# Shaping a minibinder for a Ferroplasma PUA domain-containing protein

The binder covers a patch of helices, strands and loops on a PUA domain-containing protein from Ferroplasma. This surface mixes nonpolar side chains, such as methionine, leucine and proline, with asparagines and positively charged residues.

Target sequence, possibly one domain of the protein: MSRHILSKKDYRAFMEKLEKFNIDGTSMANIEVETNKKNEVYYFSGKPIFYNGIPTLYLINYLKVKTYNVTVDNGAVPHIMNGSNLFAPGIIEMDMNIKKGDMVFIKNSEGLYIAIGKANEDSDVIMANKKGEAVEILHYLNDRIMKEF

Starting binder, 94 residues: MYIVDITDKRTGKKYRIKAKNVDQLKAGLMYFAIVMMQEQELAEAMELVEEAAEKALEKIKDPKEREEVKNYGDEPSNEDPEDFPKFFEPVDEQ

A model of the two together, with the target as the first chain:
Amino acid sequence: MSRHILSKKDYRAFMEKLEKFNIDGTSMANIEVETNKKNEVYYFSGKPIFYNGIPTLYLINYLKVKTYNVTVDNGAVPHIMNGSNLFAPGIIEMDMNIKKGDMVFIKNSEGLYIAIGKANEDSDVIMANKKGEAVEILHYLNDRIMKEF
Amino acid sequence: MYIVDITDKRTGKKYRIKAKNVDQLKAGLMYFAIVMMQEQELAEAMELVEEAAEKALEKIKDPKEREEVKNYGDEPSNEDPEDFPKFFEPVDEQ
Repeated sequence: MSRHILSKKDYRAFMEKLEKFNIDGTSMANIEVETNKKNEVYYFSGKPIFYNGIPTLYLINYLKVKTYNVTVDNGAVPHIMNGSNLFAPGIIEMDMNIKKGDMVFIKNSEGLYIAIGKANEDSDVIMANKKGEAVEILHYLNDRIMKEF
Repeated sequence: MYIVDITDKRTGKKYRIKAKNVDQLKAGLMYFAIVMMQEQELAEAMELVEEAAEKALEKIKDPKEREEVKNYGDEPSNEDPEDFPKFFEPVDEQ
């Protein structure tokens, strides 16, 4: 496993990957990548920022990405961190531009980003119905990504 | 019974995870993580949480149980998440 700084070409390609998640990463220089048989991990300042195609919560909390946000009540936080998807009643507010299938950044009421997920419906539908499973959780605080890399 | 004491050397604040079994220990570690990540910068909070996890692992002899605690964030606790605070306590004077 070897870790190396991205070339100019690979840096641009990585920024395009981040743009697909609505993330502007251009404030970060000297991004490193490490690849083995099982994992491809990008690093900034020694922290994993992108793991096997998914942004990490180190990245999201570093950048404080302000779009595609979903704010949850504190009662939902332990359920998410114990592996549950996010149900609509747990949502306090969400950005109105979210569409079904969008990647979303889930934060608690204090502004700590605790999870990254994929919206199951448009935000206006979720907030109008307040029922059912609203977001599939893909990455959450204290999961393997946060601990091993 | 597992008792894991953690001192945050930056602040002097002290915390205890108290659990009857590894399932409750996992729940306590998860709640400690929530609290630390709310109180301080993410990287610093993760260091304290990993210190607590390492101290917990030192107390566990059974290899199967050690693996469960090692993977505490990826292998759900059977405890109700509403009960997670029961297995974590700040020391009162801190």

All structures and outcomes here are computed, and none has been checked by experiment. Each variant is made from the best design so far and compared with it. Mutations are always in the binder.

## 1. Alanine 33 to phenylalanine

In the binder's first helix, Ala33 only grazes the target's Asn142. What happens with an aromatic ring here?

Prediction: The mutation is computed to be unfavorable and is dropped. The variant has no reliably modelled position on the target, possibly because the ring does not fit beside Asn142.

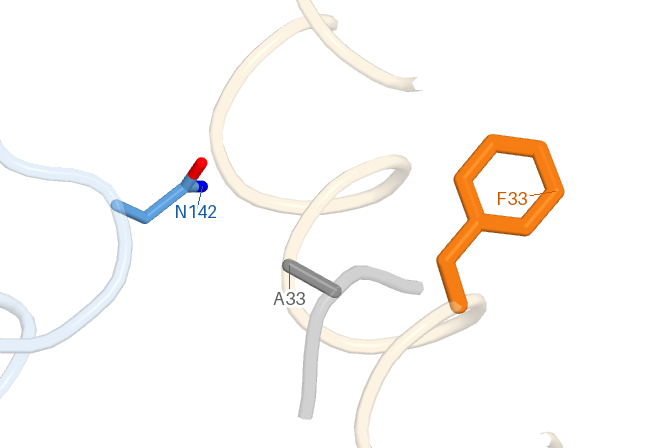
Alanine 33 to phenylalanine, overlaid on the earlier pose near target Asn142, with the old side chain gray, the new one orange and target residues blue. Each close-up shows one of several predicted models, with close polar atoms joined by dashes; the text goes by what most predictions agree on, which may be fewer bonds.

## 2. Isoleucine 34 to leucine and phenylalanine 84 to tryptophan

Ile34, in the first helix, rests against the target's Val77, Pro78 and Met81, while Phe84, in the fourth, meets target Asn82. How do these mutations fare together?

Prediction: The pair is computed to be strongly favorable, and both are carried forward. Leu34 keeps Val77 and Met81 but leaves Pro78, while Trp84 spans Pro78, Met81 and Asn82. The larger ring may cover this target helix more fully, though neither mutation can be credited alone.

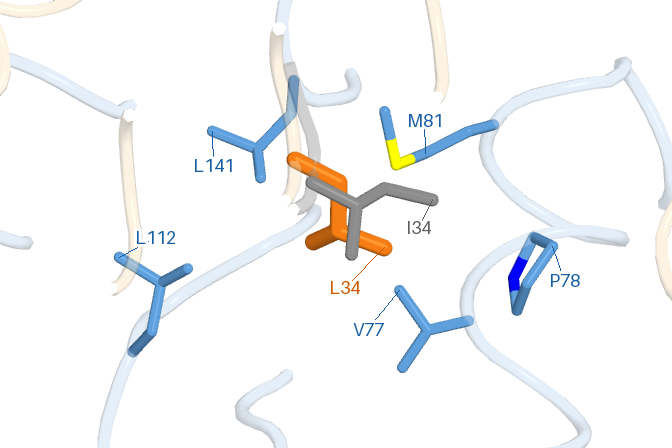
Isoleucine 34 to leucine, with target Val77, Pro78, Met81, Leu112 and Leu141.

## 3. Methionine 37 to tyrosine

Met37, in the first helix, lies against the target's Leu141. Does tyrosine suit this spot?

Prediction: Tyrosine is computed to be unfavorable, so methionine stays. The ring reaches target Leu112 and Met146 as well as Leu141, but its rigid bulk may crowd the site. Touching more of the target need not improve a design.

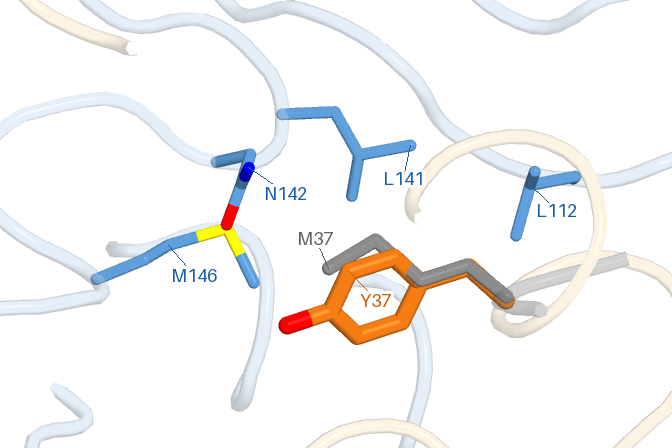
Methionine 37 to tyrosine, with target Leu112, Leu141, Asn142 and Met146.

## 4. Glutamine 38 to methionine

Gln38, also in the first helix, hydrogen-bonds to the target's Asn108 and touches its Leu112. What does a nonpolar chain of similar length do?

Prediction: This exchange is computed to be strongly unfavorable and is set aside. No dependable arrangement of the complex emerges. Methionine lacks the amide, so losing the bond to Asn108 is a likely cause.

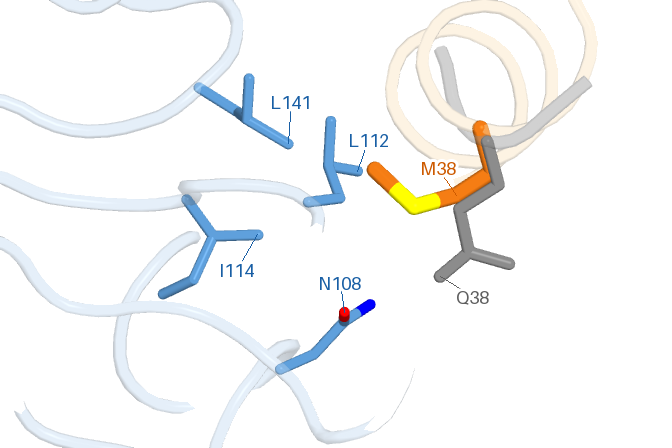
Glutamine 38 to methionine, overlaid on the earlier pose near target Asn108, Leu112, Ile114 and Leu141.

## 5. Methionine 46 to glutamine and glutamate 82 to lysine

In the second helix, Met46 sits against the target's Tyr58, Met146 and Lys147. In the fourth, Glu82 brushes target His79. What follows when the first turns polar and the second reverses its charge?

Prediction: Together they are computed to be strongly unfavorable, and neither is kept. The binder's placement becomes uncertain, and this variant cannot separate the two effects.

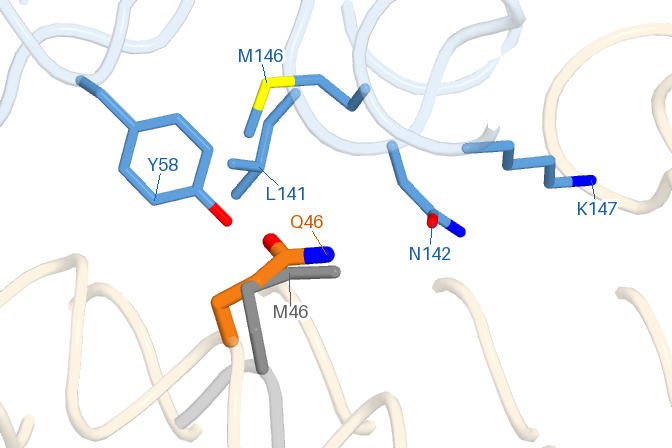
Methionine 46 to glutamine, with target Tyr58, Met146 and Lys147.

## 6. Tryptophan 84 to valine

Trp84 covers the target's Pro78, Met81 and Asn82. How does a small, branched side chain compare?

Prediction: Trp84 stays, as valine is computed to be strongly unfavorable. The binder cannot be placed with confidence. Valine is probably too short to cover the same surface.

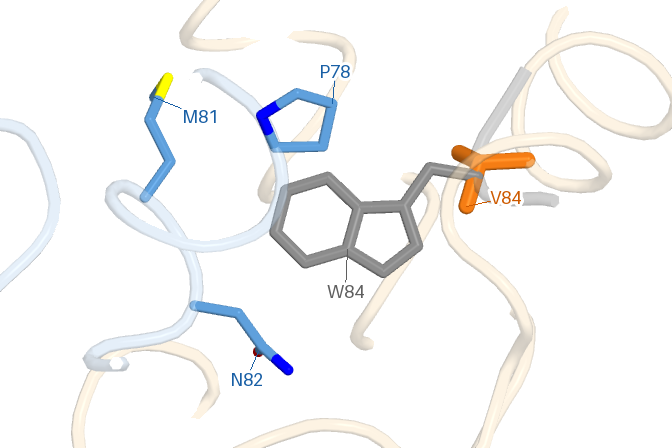
Tryptophan 84 to valine, with target Pro78, Met81 and Asn82.

## 7. Tryptophan 84 to isoleucine

Isoleucine is one carbon larger than valine. How does it do in place of Trp84 against the target's Pro78, Met81 and Asn82?

Prediction: It too is computed to be strongly unfavorable and is discarded. The modelled complex is again unreliable, suggesting that a compact nonpolar group cannot replace a broad ring.

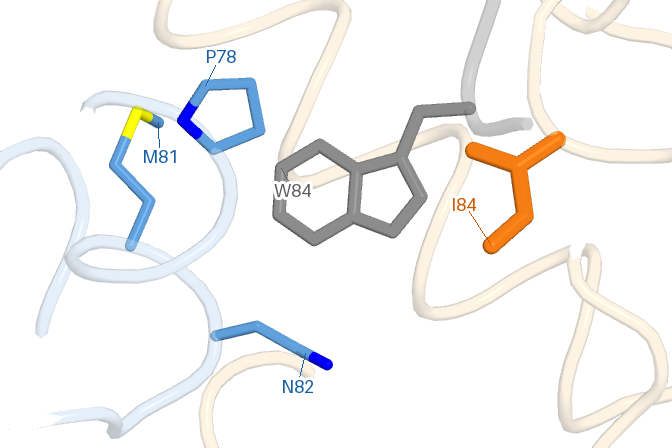
Tryptophan 84 to isoleucine, overlaid on the earlier pose near target Pro78, Met81 and Asn82.

## 8. Methionine 46 to glutamine

Met46 contacts the target's Tyr58, Met146 and Lys147. What does glutamine do here when the binder's Glu82 is left alone?

Prediction: By itself, the mutation is computed to be strongly unfavorable, and Met46 remains. No trustworthy pose results. A polar amide probably sits poorly against Tyr58 and Met146, which could be enough to account for variant 5.

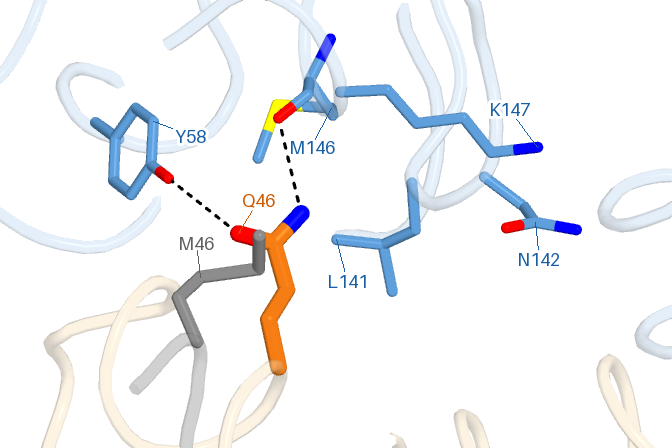
Methionine 46 to glutamine, with target Tyr58, Leu141, Asn142, Met146 and Lys147.

## 9. Leucine 42 to phenylalanine and methionine 46 to valine

Leu42 touches the target's Tyr58 and Asn61. One helical turn away, Met46 meets target Tyr58, Met146 and Lys147. What if one grows while the other shrinks?

Prediction: The combination is computed to be unfavorable and is not carried forward. Phe42 adds target Leu57, Leu112, Leu141 and Met146, while Val46 retains only Tyr58. Lost reach at 46 or crowding at 42 could be responsible.

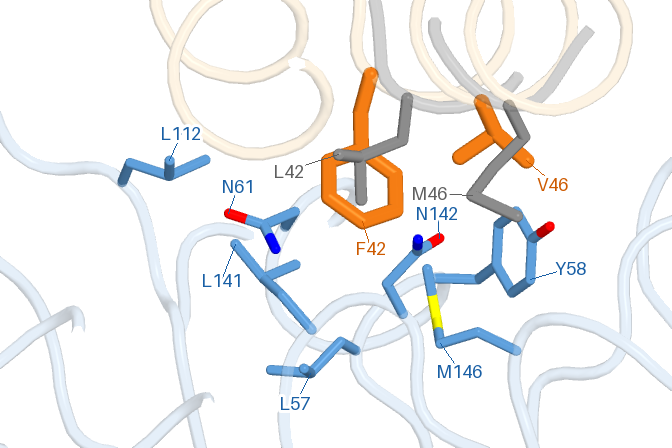
Leucine 42 to phenylalanine and methionine 46 to valine, with target Leu57, Tyr58, Asn61, Leu112, Leu141 and Met146.

## 10. Tyrosine 72 to glutamate

From a binder loop, Tyr72 hydrogen-bonds to the target's Asn142 and leans on both that residue and Lys147. How does a negative charge fare near this lysine?

Prediction: Glutamate is computed to be strongly unfavorable, leaving Tyr72 in place. The variant finds no convincing position on the target. Any attraction to the lysine apparently cannot make up for tyrosine's ring and hydrogen bond.

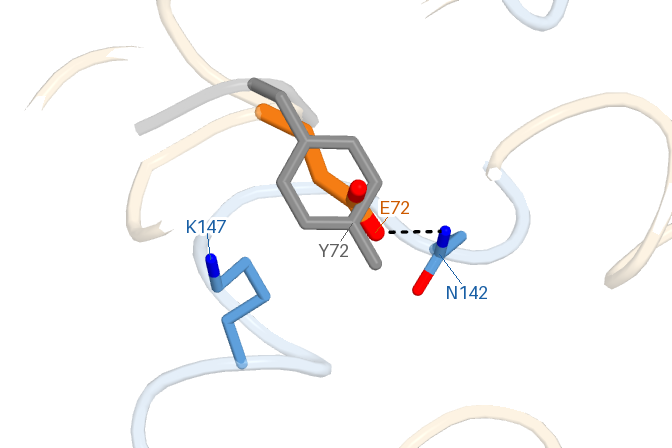
Tyrosine 72 to glutamate, with target Asn142 and Lys147.

## 11. Tryptophan 84 to methionine

Trp84 lies across the target's Pro78, Met81 and Asn82. What about a long, flexible replacement?

Prediction: The swap is computed to be strongly unfavorable, and tryptophan is retained. The pose is uncertain, as with valine and isoleucine. Together these results suggest that the site prefers a flat aromatic face.

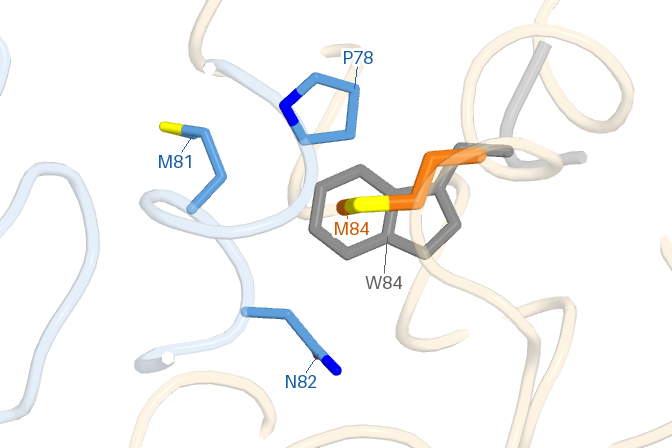
Tryptophan 84 to methionine, with target Pro78, Met81 and Asn82.

## 12. Glutamate 82 to leucine

Glu82 makes only glancing contact with the target's His79. What does a nonpolar side chain change?

Prediction: Leucine is computed to be strongly unfavorable and is dropped. It has no consistent target contact. Elsewhere, binder Met30 trades target Met81 and Asn142 for Asn82, and binder Lys70 gains a backbone hydrogen bond to target Lys147. These shifts do not clearly explain so large an effect.

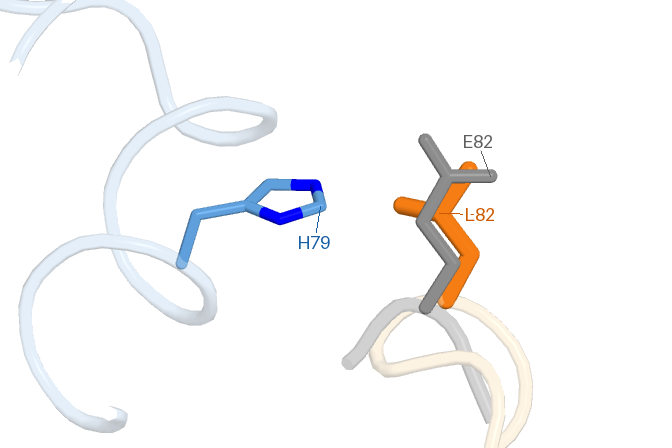
Glutamate 82 to leucine, with target His79.

## 13. Serine 77 to phenylalanine

Ser77, in a binder loop, makes a backbone hydrogen bond to the target's Asn82. How is a large ring received here?

Prediction: This mutation is computed to be favorable and joins the best design so far. Phe77 keeps the backbone bond and also settles against Asn82, which may explain the gain. Meanwhile, binder Tyr72 adds a backbone hydrogen bond to target Lys147, and binder Met46 loses touch with target Met146.

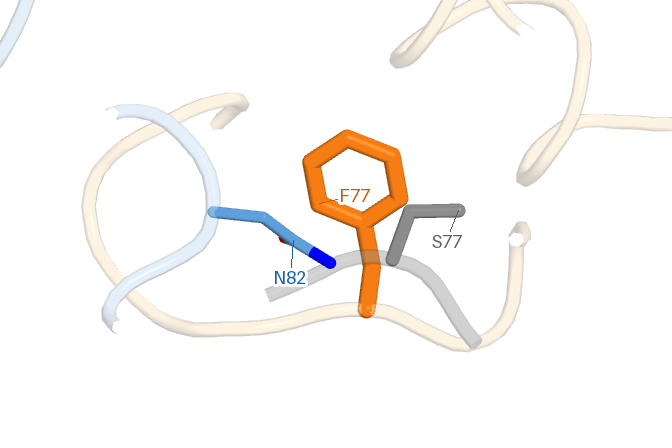
Serine 77 to phenylalanine, with target Asn82.

## 14. Glutamine 38 to tyrosine

Gln38 now touches the target's Glu110 and Leu112 while hydrogen-bonding to its Asn108. How does another side chain capable of hydrogen bonding compare?

Prediction: Gln38 is kept, because tyrosine is computed to be strongly unfavorable. The complex cannot be modelled reliably. Along with the methionine result, this suggests that the site needs a polar group with glutamine's reach and shape.

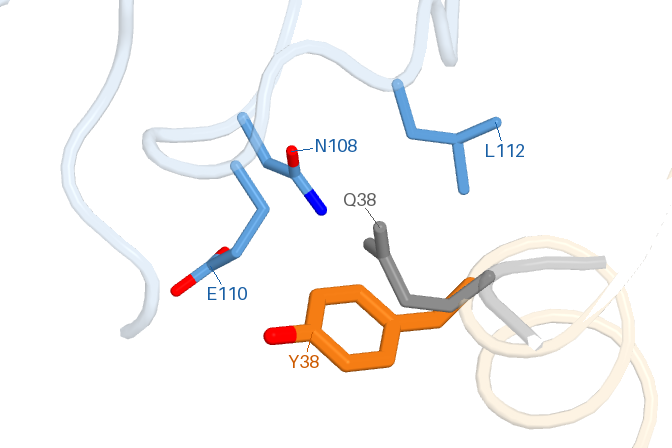
Glutamine 38 to tyrosine, with target Asn108, Glu110 and Leu112.

## 15. Alanine 33 to leucine

Ala33 now rests directly on the target's Asn142. What comes of extending it to leucine?

Prediction: The extension is computed to be strongly unfavorable, so alanine remains. Leu33 touches target Leu141 and Asn142, neighboring contacts rearrange, and binder Gln38 loses its hydrogen bond to target Asn108. Extra bulk probably displaces the first helix. Size alone cannot be the whole story, since the larger phenylalanine costs less in the starting design.

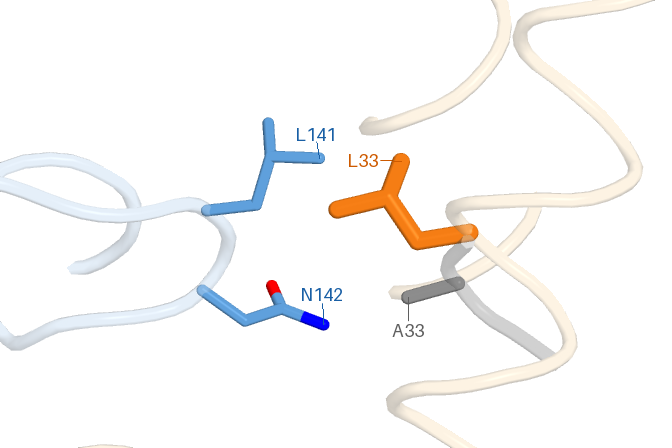
Alanine 33 to leucine, with target Leu141 and Asn142.

## 16. Methionine 37 to alanine

Met37 now contacts the target's Leu141, Asn142 and Met146. What happens when it is trimmed to a methyl group?

Prediction: Trimming is computed to be favorable, and Ala37 is carried forward. It touches target Leu112 and Leu141. Binder Leu34 also reaches Leu141, and binder Met46 gains target Asn142 and Met146 while leaving Lys147. A small residue may let the helices sit closer, which also fits the tyrosine result.

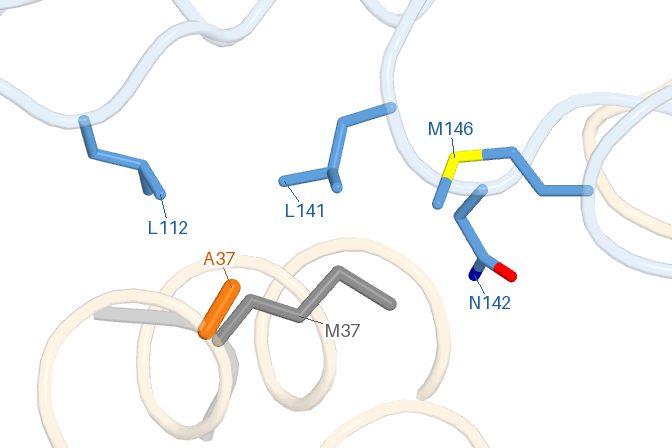
Methionine 37 to alanine, with target Leu112, Leu141, Asn142 and Met146.

## 17. Glutamate 82 to glycine

Glu82 now hydrogen-bonds to the target's His79. What is the effect of removing its side chain?

Prediction: The change is computed to be roughly neutral, and Glu82 stays. Gly82 only skims His79, so the hydrogen bond seems dispensable. The cost in variant 12 may therefore come from adding leucine more than from losing glutamate.

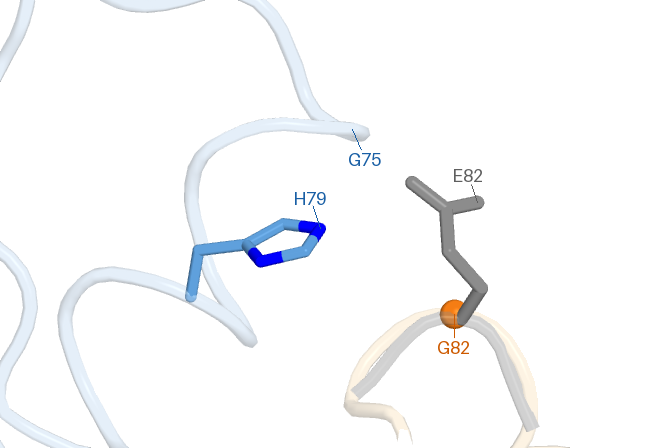
Glutamate 82 to glycine, with target Gly75 and His79.

## The best design overall

Variant 16 ranks highest. It carries isoleucine 34 to leucine, methionine 37 to alanine, serine 77 to phenylalanine and phenylalanine 84 to tryptophan. Relative to the start, this set is computed to be strongly favorable, and the interface is modelled with confidence.

Final sequence: MYIVDITDKRTGKKYRIKAKNVDQLKAGLMYFALVMAQEQELAEAMELVEEAAEKALEKIKDPKEREEVKNYGDEPFNEDPEDWPKFFEPVDEQ

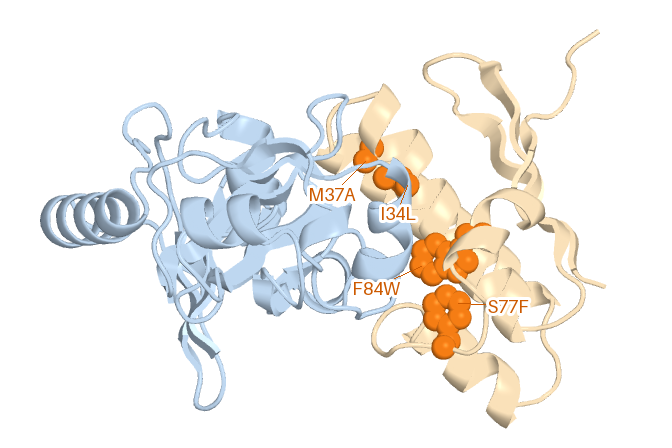
The whole final complex, with the target pale blue, the binder pale orange and side chains that differ from the start as orange spheres.

## What this target wants from a binder

Along the target helix from Val77 to Asn82, the predictions favor broad nonpolar cover: tryptophan at binder position 84, accompanied by leucine at 34, and phenylalanine at 77. Against target Tyr58 and Met146, they favor a long, nonpolar methionine at 46. Beside target Leu141 and Asn142, they favor small side chains, with alanine at both 33 and 37.

The polar contacts to preserve run from binder Gln38 to target Asn108 and from binder Tyr72 to target Asn142. Binder Asp74 and Glu75 also form modelled salt bridges with target Arg144, though no variant tests them.

The predictions argue against bulky residues at 33 or 37, methionine or tyrosine at 38, glutamine at 46, glutamate at 72, leucine at 82 and nonaromatic replacements at 84.